The target is pilin from Pseudomonadota, with this sequence: MKHPLTLALAFVSLSSAIAMADATVQIVNQSGWELHEIYFSPASQDNWGEDHLGEDVLEQGDSLTLTGVESGNWDIRLVDEDGDECTLEDVHITESEQWVVTEDDLLGCQAATD

The starting minibinder has this sequence: RQRPPENSPERIDANGIPYELSSPPDPEVRERQRESQVEQFERALERLLAKGVITPAQAYRLARRFFARLRRRRQ

Predicted structure:
């Protein structure tokens, strides 16, 4: 009579899969400015690719949600209704994130991009 | 150009990333938010100046653009 039954440790590899799994990135416009173009592309890519807004406009409260962002470095470009640009390069994304773009964020980024 | 519907269909970008656009469902809330935009802008400039993120020359240019835009929207 003996026997420790070996505990079957079900390692929850979800943490590892989540670390390797795609992230959800949400950009919410909470500024007083309409966003007319949004680009989101790998930092390794030499061009911006497509504008994710197309014929739509992100007014205050509106959002863009990307649901398949691989862990890595990404470039983000926002263009507002006057053509003023906010560019963030080499944004390191490893987990799901929300960016609530406030007036401060937008204006500060535009000033730094100039 | 128009804002997206409350629940836009999912799209796929050139890098294969699924994405969607969304609007909040209550348009009356947005009307009140717009009425406070001048205060939000002025306080944002004050904060950015206090933090040293922007210079007074940058703040002046931002202000001229903002008020020009605000006049266009009210037309």
């Amino acid at each position: 009579m003996k026997h420790p039954l070996t505990l079957a440790l079900a390692f929850v590899s979800l943490s590892s899969a989540i670390a390797m799994a795609d992230a959800t990135v949400q950009i919410v416009n909470q500024s007083g400015w309409e966003l007319h173009e949004i680009y989101f592309s790998p930092a390794s890519q030499d061009n911006w690719g497509e504008d994710h807004l197309g014929e739509d406009v992100l007014e205050q409260g509106d959002s863009l949600t990307l649901t398949g962002v691989e862990s890595g470095n990404w470039d983000i470009r926002l263009v507002d209704e006057d053509g003023d640009e906010c560019t963030l390069e080499d944004v390191h994304i490893t987990e799901s994130e929300q960016w609530v773009v406030t007036e401060d964020d937008l204006l500060g980024c535009q000033a730094a991009t100039d | 150009r128009q804002r997206p519907p409350e629940n836009s269909p999912e799209r796929i970008d050139a890098n294969g990333i699924p994405y969607e656009l969304s609007s909040p469902p209550d348009p009356e809330v947005r009307e009140r938010q717009r009425e406070s935009q001048v205060e939000q802008f002025e306080r944002a400039l004050e904060r950015l100046l206090a933090k040293g993120v922007i210079t007074p020359a940058q703040a002046y240019r931002l202000a001229r653009r903002f008020f020009a835009r605000l006049r266009r929207r009210r037309q």

Every structure and every effect on binding described here is predicted by computation, and none has been measured at the bench.

Round 1 makes three edits to the binder, N15→M, E20→Q and L48→R, and together they are predicted to be neutral. In its loop, M15 keeps the contact with target P42 and adds W74. Q20 holds the same backbone hydrogen bond to target T65. On the first helix, R48 gives up leucine's packing against target L107 and G108 and forms a salt bridge with D104. Gains and losses may cancel, and the starting design remains the parent, the best design so far.

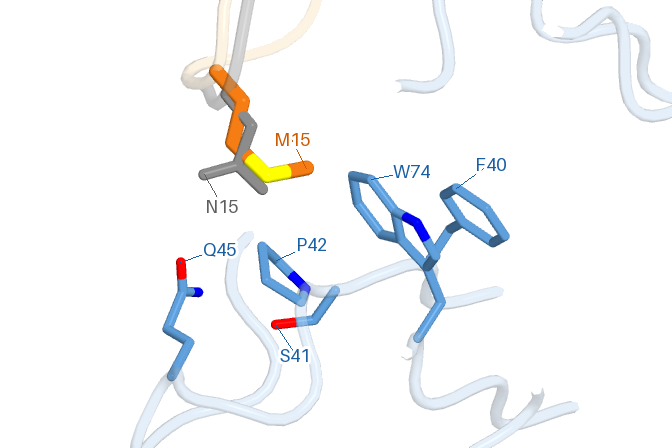
N15→M beside target P42, Q45 and W74, with the old side chain in gray, the new one in orange and target residues in blue. Only one of the repeated predictions is pictured each time, with dashes for its possible hydrogen bonds; some don't hold up in repeat predictions, and the text doesn't count them.

In round 2, D13→N is disfavored by the calculation. The parent's D13, on the first strand, lies against target E50 and hydrogen bonds to H52. The variant cannot be placed reliably, so we can only infer that the histidine prefers a charged carboxylate to an amide of similar shape. We keep D13.

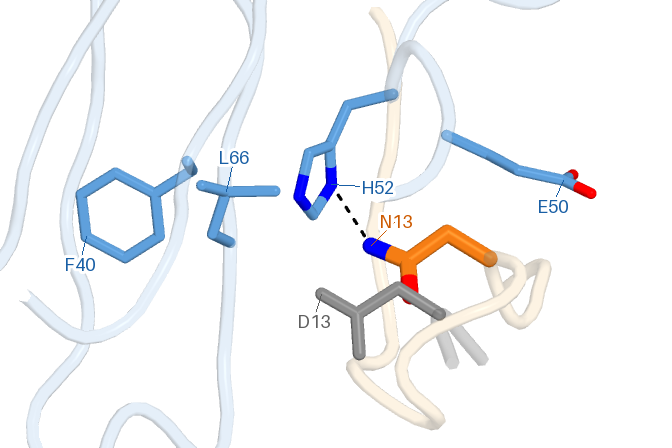
D13→N with target F40, E50, H52 and L66.

Round 3 combines R1→M, N15→S and R65→Y, and is predicted to be severely damaging. In the parent, R1 touches target H36 and V57, N15 rests on target P42, and R65, on the second helix, pairs with target D84. No dependable model of the new complex emerges. Losing two arginines against an acidic surface is a plausible cause, though the edits cannot be separated, and all are dropped.

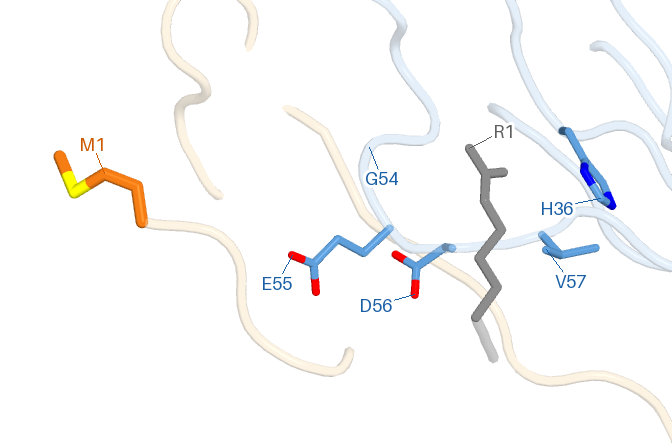
R1→M near target H36, D56 and V57, with the variant laid onto the parent's pose.

Round 4 tries R69→M, which the calculation strongly favors. On the second helix, R69 lay against target W33, E81 and D82, with a salt bridge to D82. Methionine keeps only W33, while far away binder Q2 gains a backbone hydrogen bond to target E55. A flexible, nonpolar side chain may suit the tryptophan's surroundings better, but the contacts hardly explain so large a gain. This becomes the parent.

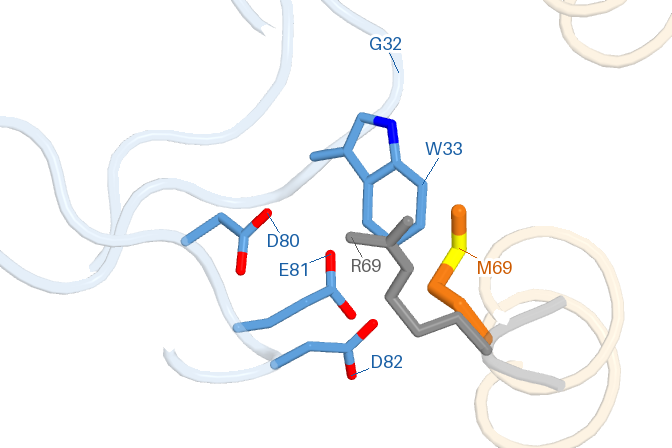
R69→M with target G32, W33, E81 and D82.

Round 5 brings Q2→R, I12→T and L62→N, a set predicted to be advantageous. Where Q2 made backbone hydrogen bonds with target E55 and V57, R2 lies along E55, D56 and V57 and bonds to the backbone of G54. Binder position 12 only grazes target E50, before and after, and N62 gives up leucine's packing on target L107. Positive charge beside an acidic loop may help, but no edit is tested alone. All three are carried forward.

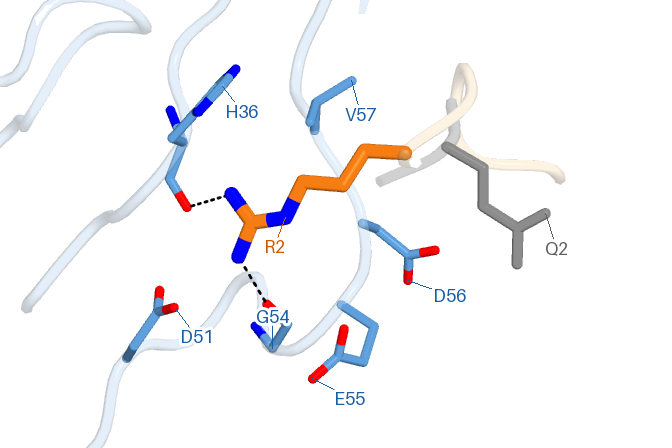
Q2→R alongside target G54, E55, D56 and V57.

Q33→T, in round 6, is predicted to be tolerated. From the first helix, the glutamine hydrogen bonds to target Q30 and leans on Q60, whereas the shorter threonine makes no lasting contact. Those interactions seem dispensable, or are offset by gains at the binder's N-terminus. The parent stays.

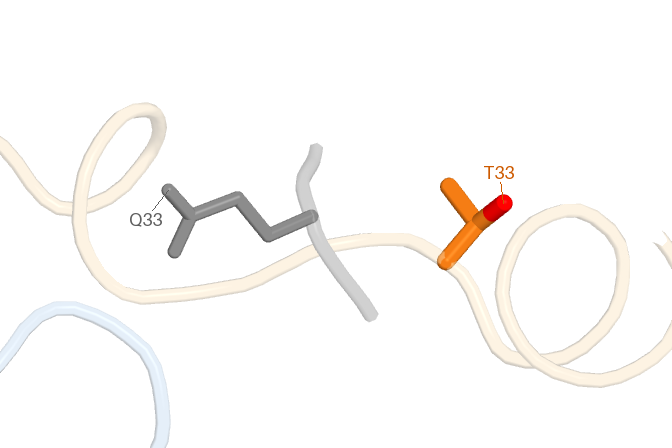
Q33→T, with the old binder laid onto the new pose and no target residue close enough to draw.

With R11→V, E20→D and R72→S, the round 7 variant is predicted to bind far more weakly. The parent has salt bridges from R11 to target D56 and from R72 to target E81 and D82, and neither valine nor serine can replace them. Aspartate is also a poorer strand former than glutamate. Any of these could matter, since the variant's placement is too uncertain to inspect. None is kept.

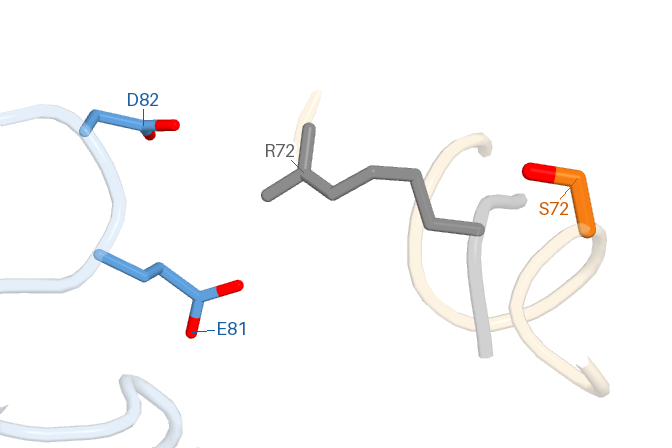
R72→S near target E81 and D82, with the variant laid onto the parent's pose.

Round 8 makes the edit A44→N, and it is predicted to be deleterious. On the first helix, alanine fits against target E103 and D104, while asparagine touches only D104. Binder Q37 and R73 also lose hydrogen bonds to the backbone of target G32. Perhaps the helices approach too closely here for a larger, polar group, so we stay with alanine.

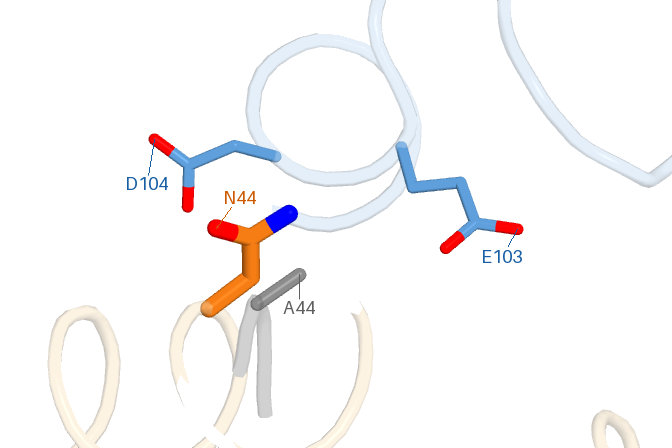
A44→N facing target E103 and D104.

In round 9, R2→K, P4→A and L70→M are together predicted to be neutral. K2 exchanges arginine's contacts for backbone hydrogen bonds with target E55 and V57. A4 leaves target E59 and bonds to the V57 backbone, and binder position 70 has no steady partner either way. The binder's N-terminal loop appears to have several comparable arrangements. The parent is unchanged.

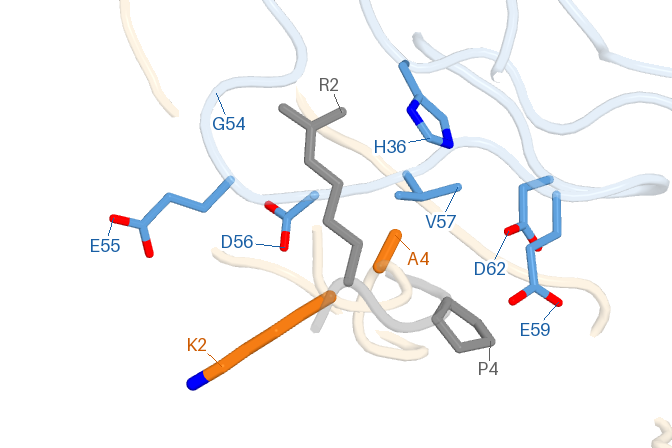
R2→K and P4→A near target E55, D56, V57 and E59.

Round 10 tests R65→M, and the calculation disfavors it heavily. In this parent, R65 lies against target W33, forms salt bridges with D80, D82 and D84, and hydrogen bonds to Q110. Methionine could offer the packing but not the charge, and the variant finds no convincing position on the target. The likely lesson is that this cluster of aspartates needs a positive partner. R65 stays.

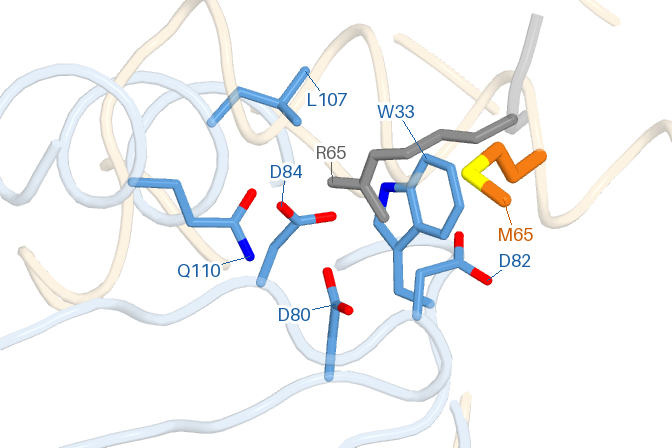
R65→M among target W33, D80, D82, D84 and Q110, with the variant laid onto the parent's pose.

For round 11 the edit is R30→K, which is predicted to be tolerated. From the first helix, lysine preserves the salt bridges to target E59 and D62 but loses the hydrogen bond to the backbone of Q60. Charge may be enough here, without arginine's particular shape. With no clear gain, the parent keeps R30.

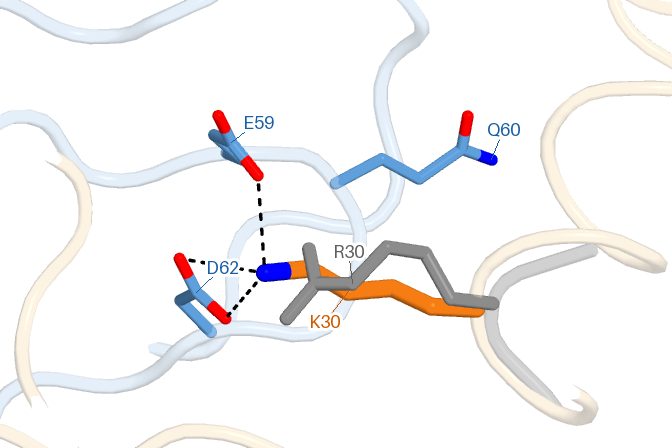
R30→K with target E59, Q60 and D62.

Round 12 joins R3→K, N62→R and R65→G, and the combination is predicted to be neutral. Binder position 3 only brushes the target in either form. G65 loses nearly everything the arginine did, but R62, about a helical turn away, now reaches target W33, D80, D84 and Q110, as well as L107. Set beside round 10, this suggests a rescue: the acidic cluster needs a positive side chain, and either position can deliver it. We continue with the same parent.

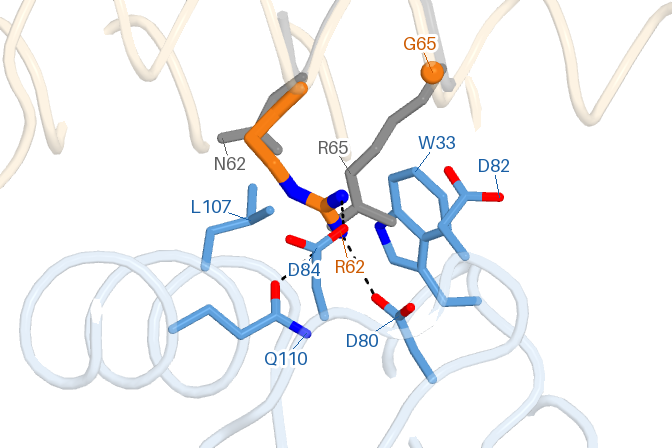
R65→G and N62→R around target W33, D80, D82, D84, L107 and Q110.

L21→T, in round 13, is neither favored nor disfavored by the calculation. On the second strand, leucine nestles against target L53, D56 and L64. Threonine instead hydrogen bonds to D56 and touches target L58. Its hydroxyl and its liking for strands may make up for the lost hydrophobic packing. The edit is not adopted.

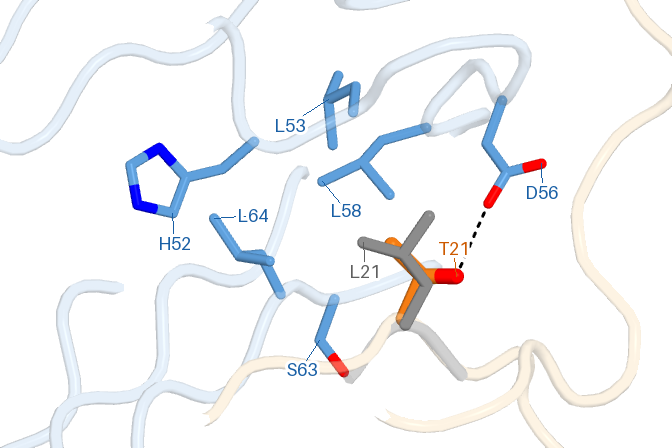
L21→T with target L53, D56, L58 and L64.

Round 14 tries L21→F at the same position, and this variant is predicted to bind more weakly. The ring keeps target L53 and D56, loses L64, and spreads toward V57, L58 and D62. Meanwhile binder D13 and A14 lose contacts with target E50, and binder N15 comes away from target P42. The extra bulk may unsettle the neighboring strand and turn, even though it touches more of the target. Leucine remains.

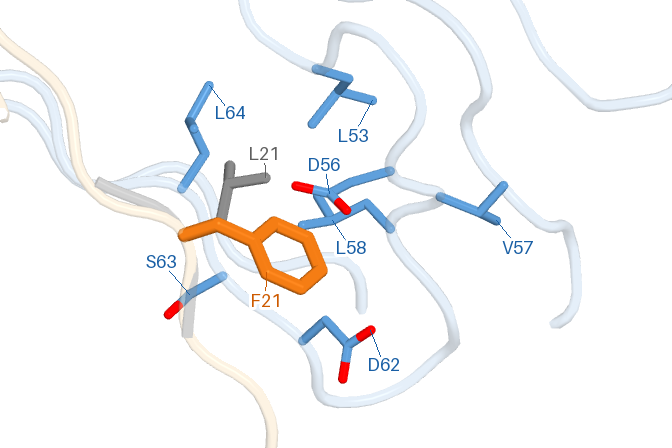
L21→F among target L53, D56, V57, L58, D62 and L64.

In round 15, F67→E is predicted to be beneficial. Neither residue at this second-helix position makes a stable contact with the target. Elsewhere, binder R1 regains target H36 and V57, binder F41 loses target E103, and binder M69 loses target W33. The same R1 contacts returned in round 8 without a benefit, so the contacts do not explain this result. The variant is our new parent.

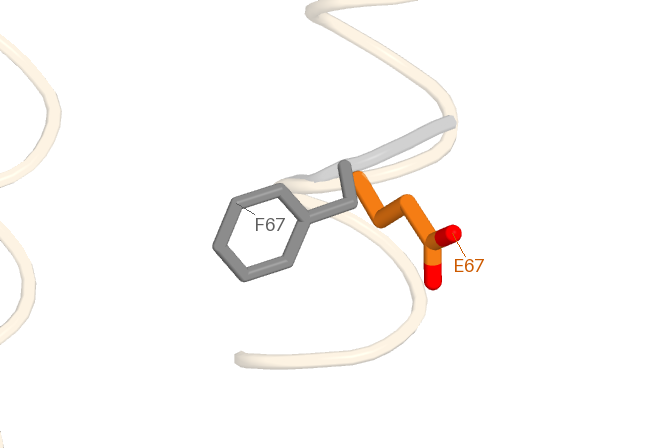
F67→E, with no target residue near enough to be drawn.

Round 16 introduces P18→A, S22→W and R65→K, and the calculation disfavors the set. A18 and W22 maintain backbone pairing with target T67 and S63, but each loses a further hydrogen bond to its partner. K65 still bridges to target D80, D82 and D84, yet no longer bonds to Q110. These small losses may add up, though we cannot assign the cost to any one edit. The parent stands.

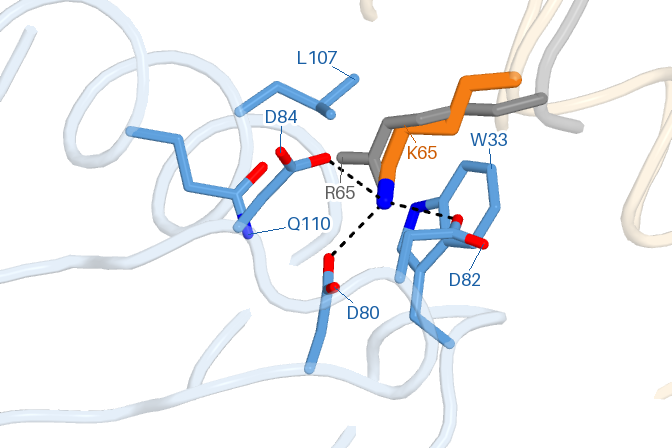
R65→K with target W33, D80, D82, D84 and Q110.

E10→H, T12→R and E20→M make up round 17, and are predicted to be damaging. Binder positions 10 and 12 lose their glancing contacts with target T67 and E50, while M20 keeps the backbone bond to target T65. Binder S22 also loses a hydrogen bond to target S63. Such modest changes offer no clear explanation, and the edits are set aside.

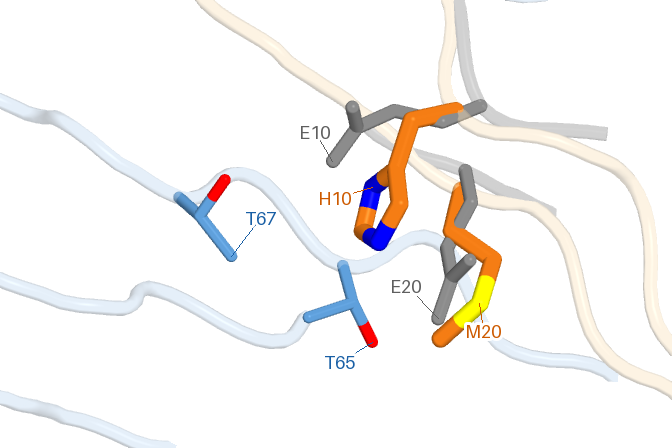
E20→M and E10→H near target T65 and T67.

Round 18 tests E20→P, which is predicted to be highly deleterious. The backbone hydrogen bond to target T65 disappears and the binder shifts, with its R1 leaving target H36 and V57 and its N7 settling near target P42 and W74. Glutamine and methionine both preserved that bond. Proline has no amide hydrogen and fits poorly within a strand, so it probably breaks the pairing. We keep E20.

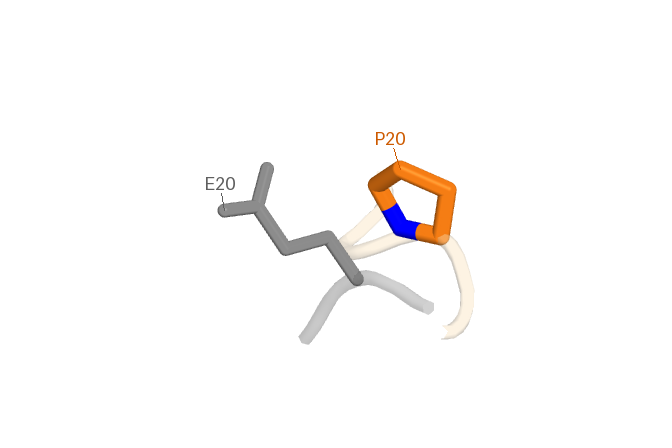
E20→P, with the old binder laid onto the new pose and no target residue within drawing range.

In round 19, P4→M is predicted to be tolerated. The parent's proline rests against target D56 and D62, whereas methionine only skims D62. Binder F41 and M69 recover contacts with target E103 and W33, respectively. As in round 9, this loop position appears permissive, and the parent is retained.

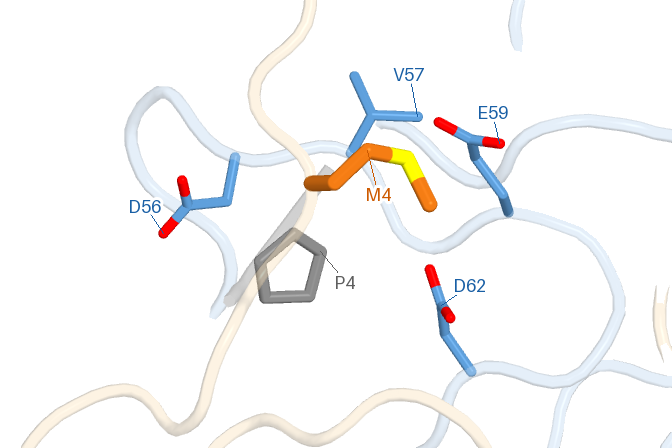
P4→M beside target D56, V57, E59 and D62.

The best design overall is therefore the one from round 15. It carries Q2→R, I12→T, L62→N, F67→E and R69→M, and is predicted to bind much more tightly than the starting design.

Its sequence is: RRRPPENSPERTDANGIPYELSSPPDPEVRERQRESQVEQFERALERLLAKGVITPAQAYRNARRFEAMLRRRRQ

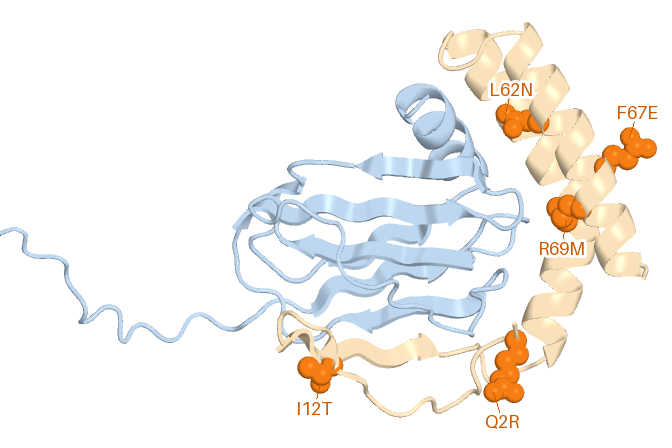
The whole final complex, with the target in pale blue, the binder in pale orange and the side chains that differ from the start as orange spheres.

So what does this pilin want from a binder? The predictions favor a strand that pairs, through binder positions 18, 20 and 22, with the backbone of target T67, T65 and S63. Along it, binder I17 and Y19 cover hydrophobic residues, and position 21 does best with a moderately sized side chain, leucine or threonine. Nearby, aspartate at binder position 13 is preferred to asparagine against target H52.

They also favor positive charge facing the target's acidic patches. The clearest case is an arginine reaching the cluster of target D80, D82 and D84, from binder position 65 or apparently from 62. Binder R11 and R72 supply other salt bridges, though neither is tested alone, and lysine serves about as well as arginine at position 30. Charge is not preferred everywhere: at binder position 69, near target G32 and W33, methionine is strongly favored over arginine. Away from the contacts, glutamate is favored over phenylalanine at binder position 67.

What the predictions advise against in the binder is proline at position 20, a bulky ring at 21, asparagine in place of the small alanine at 44, and removing the charge at 65 without supplying it from a neighbor.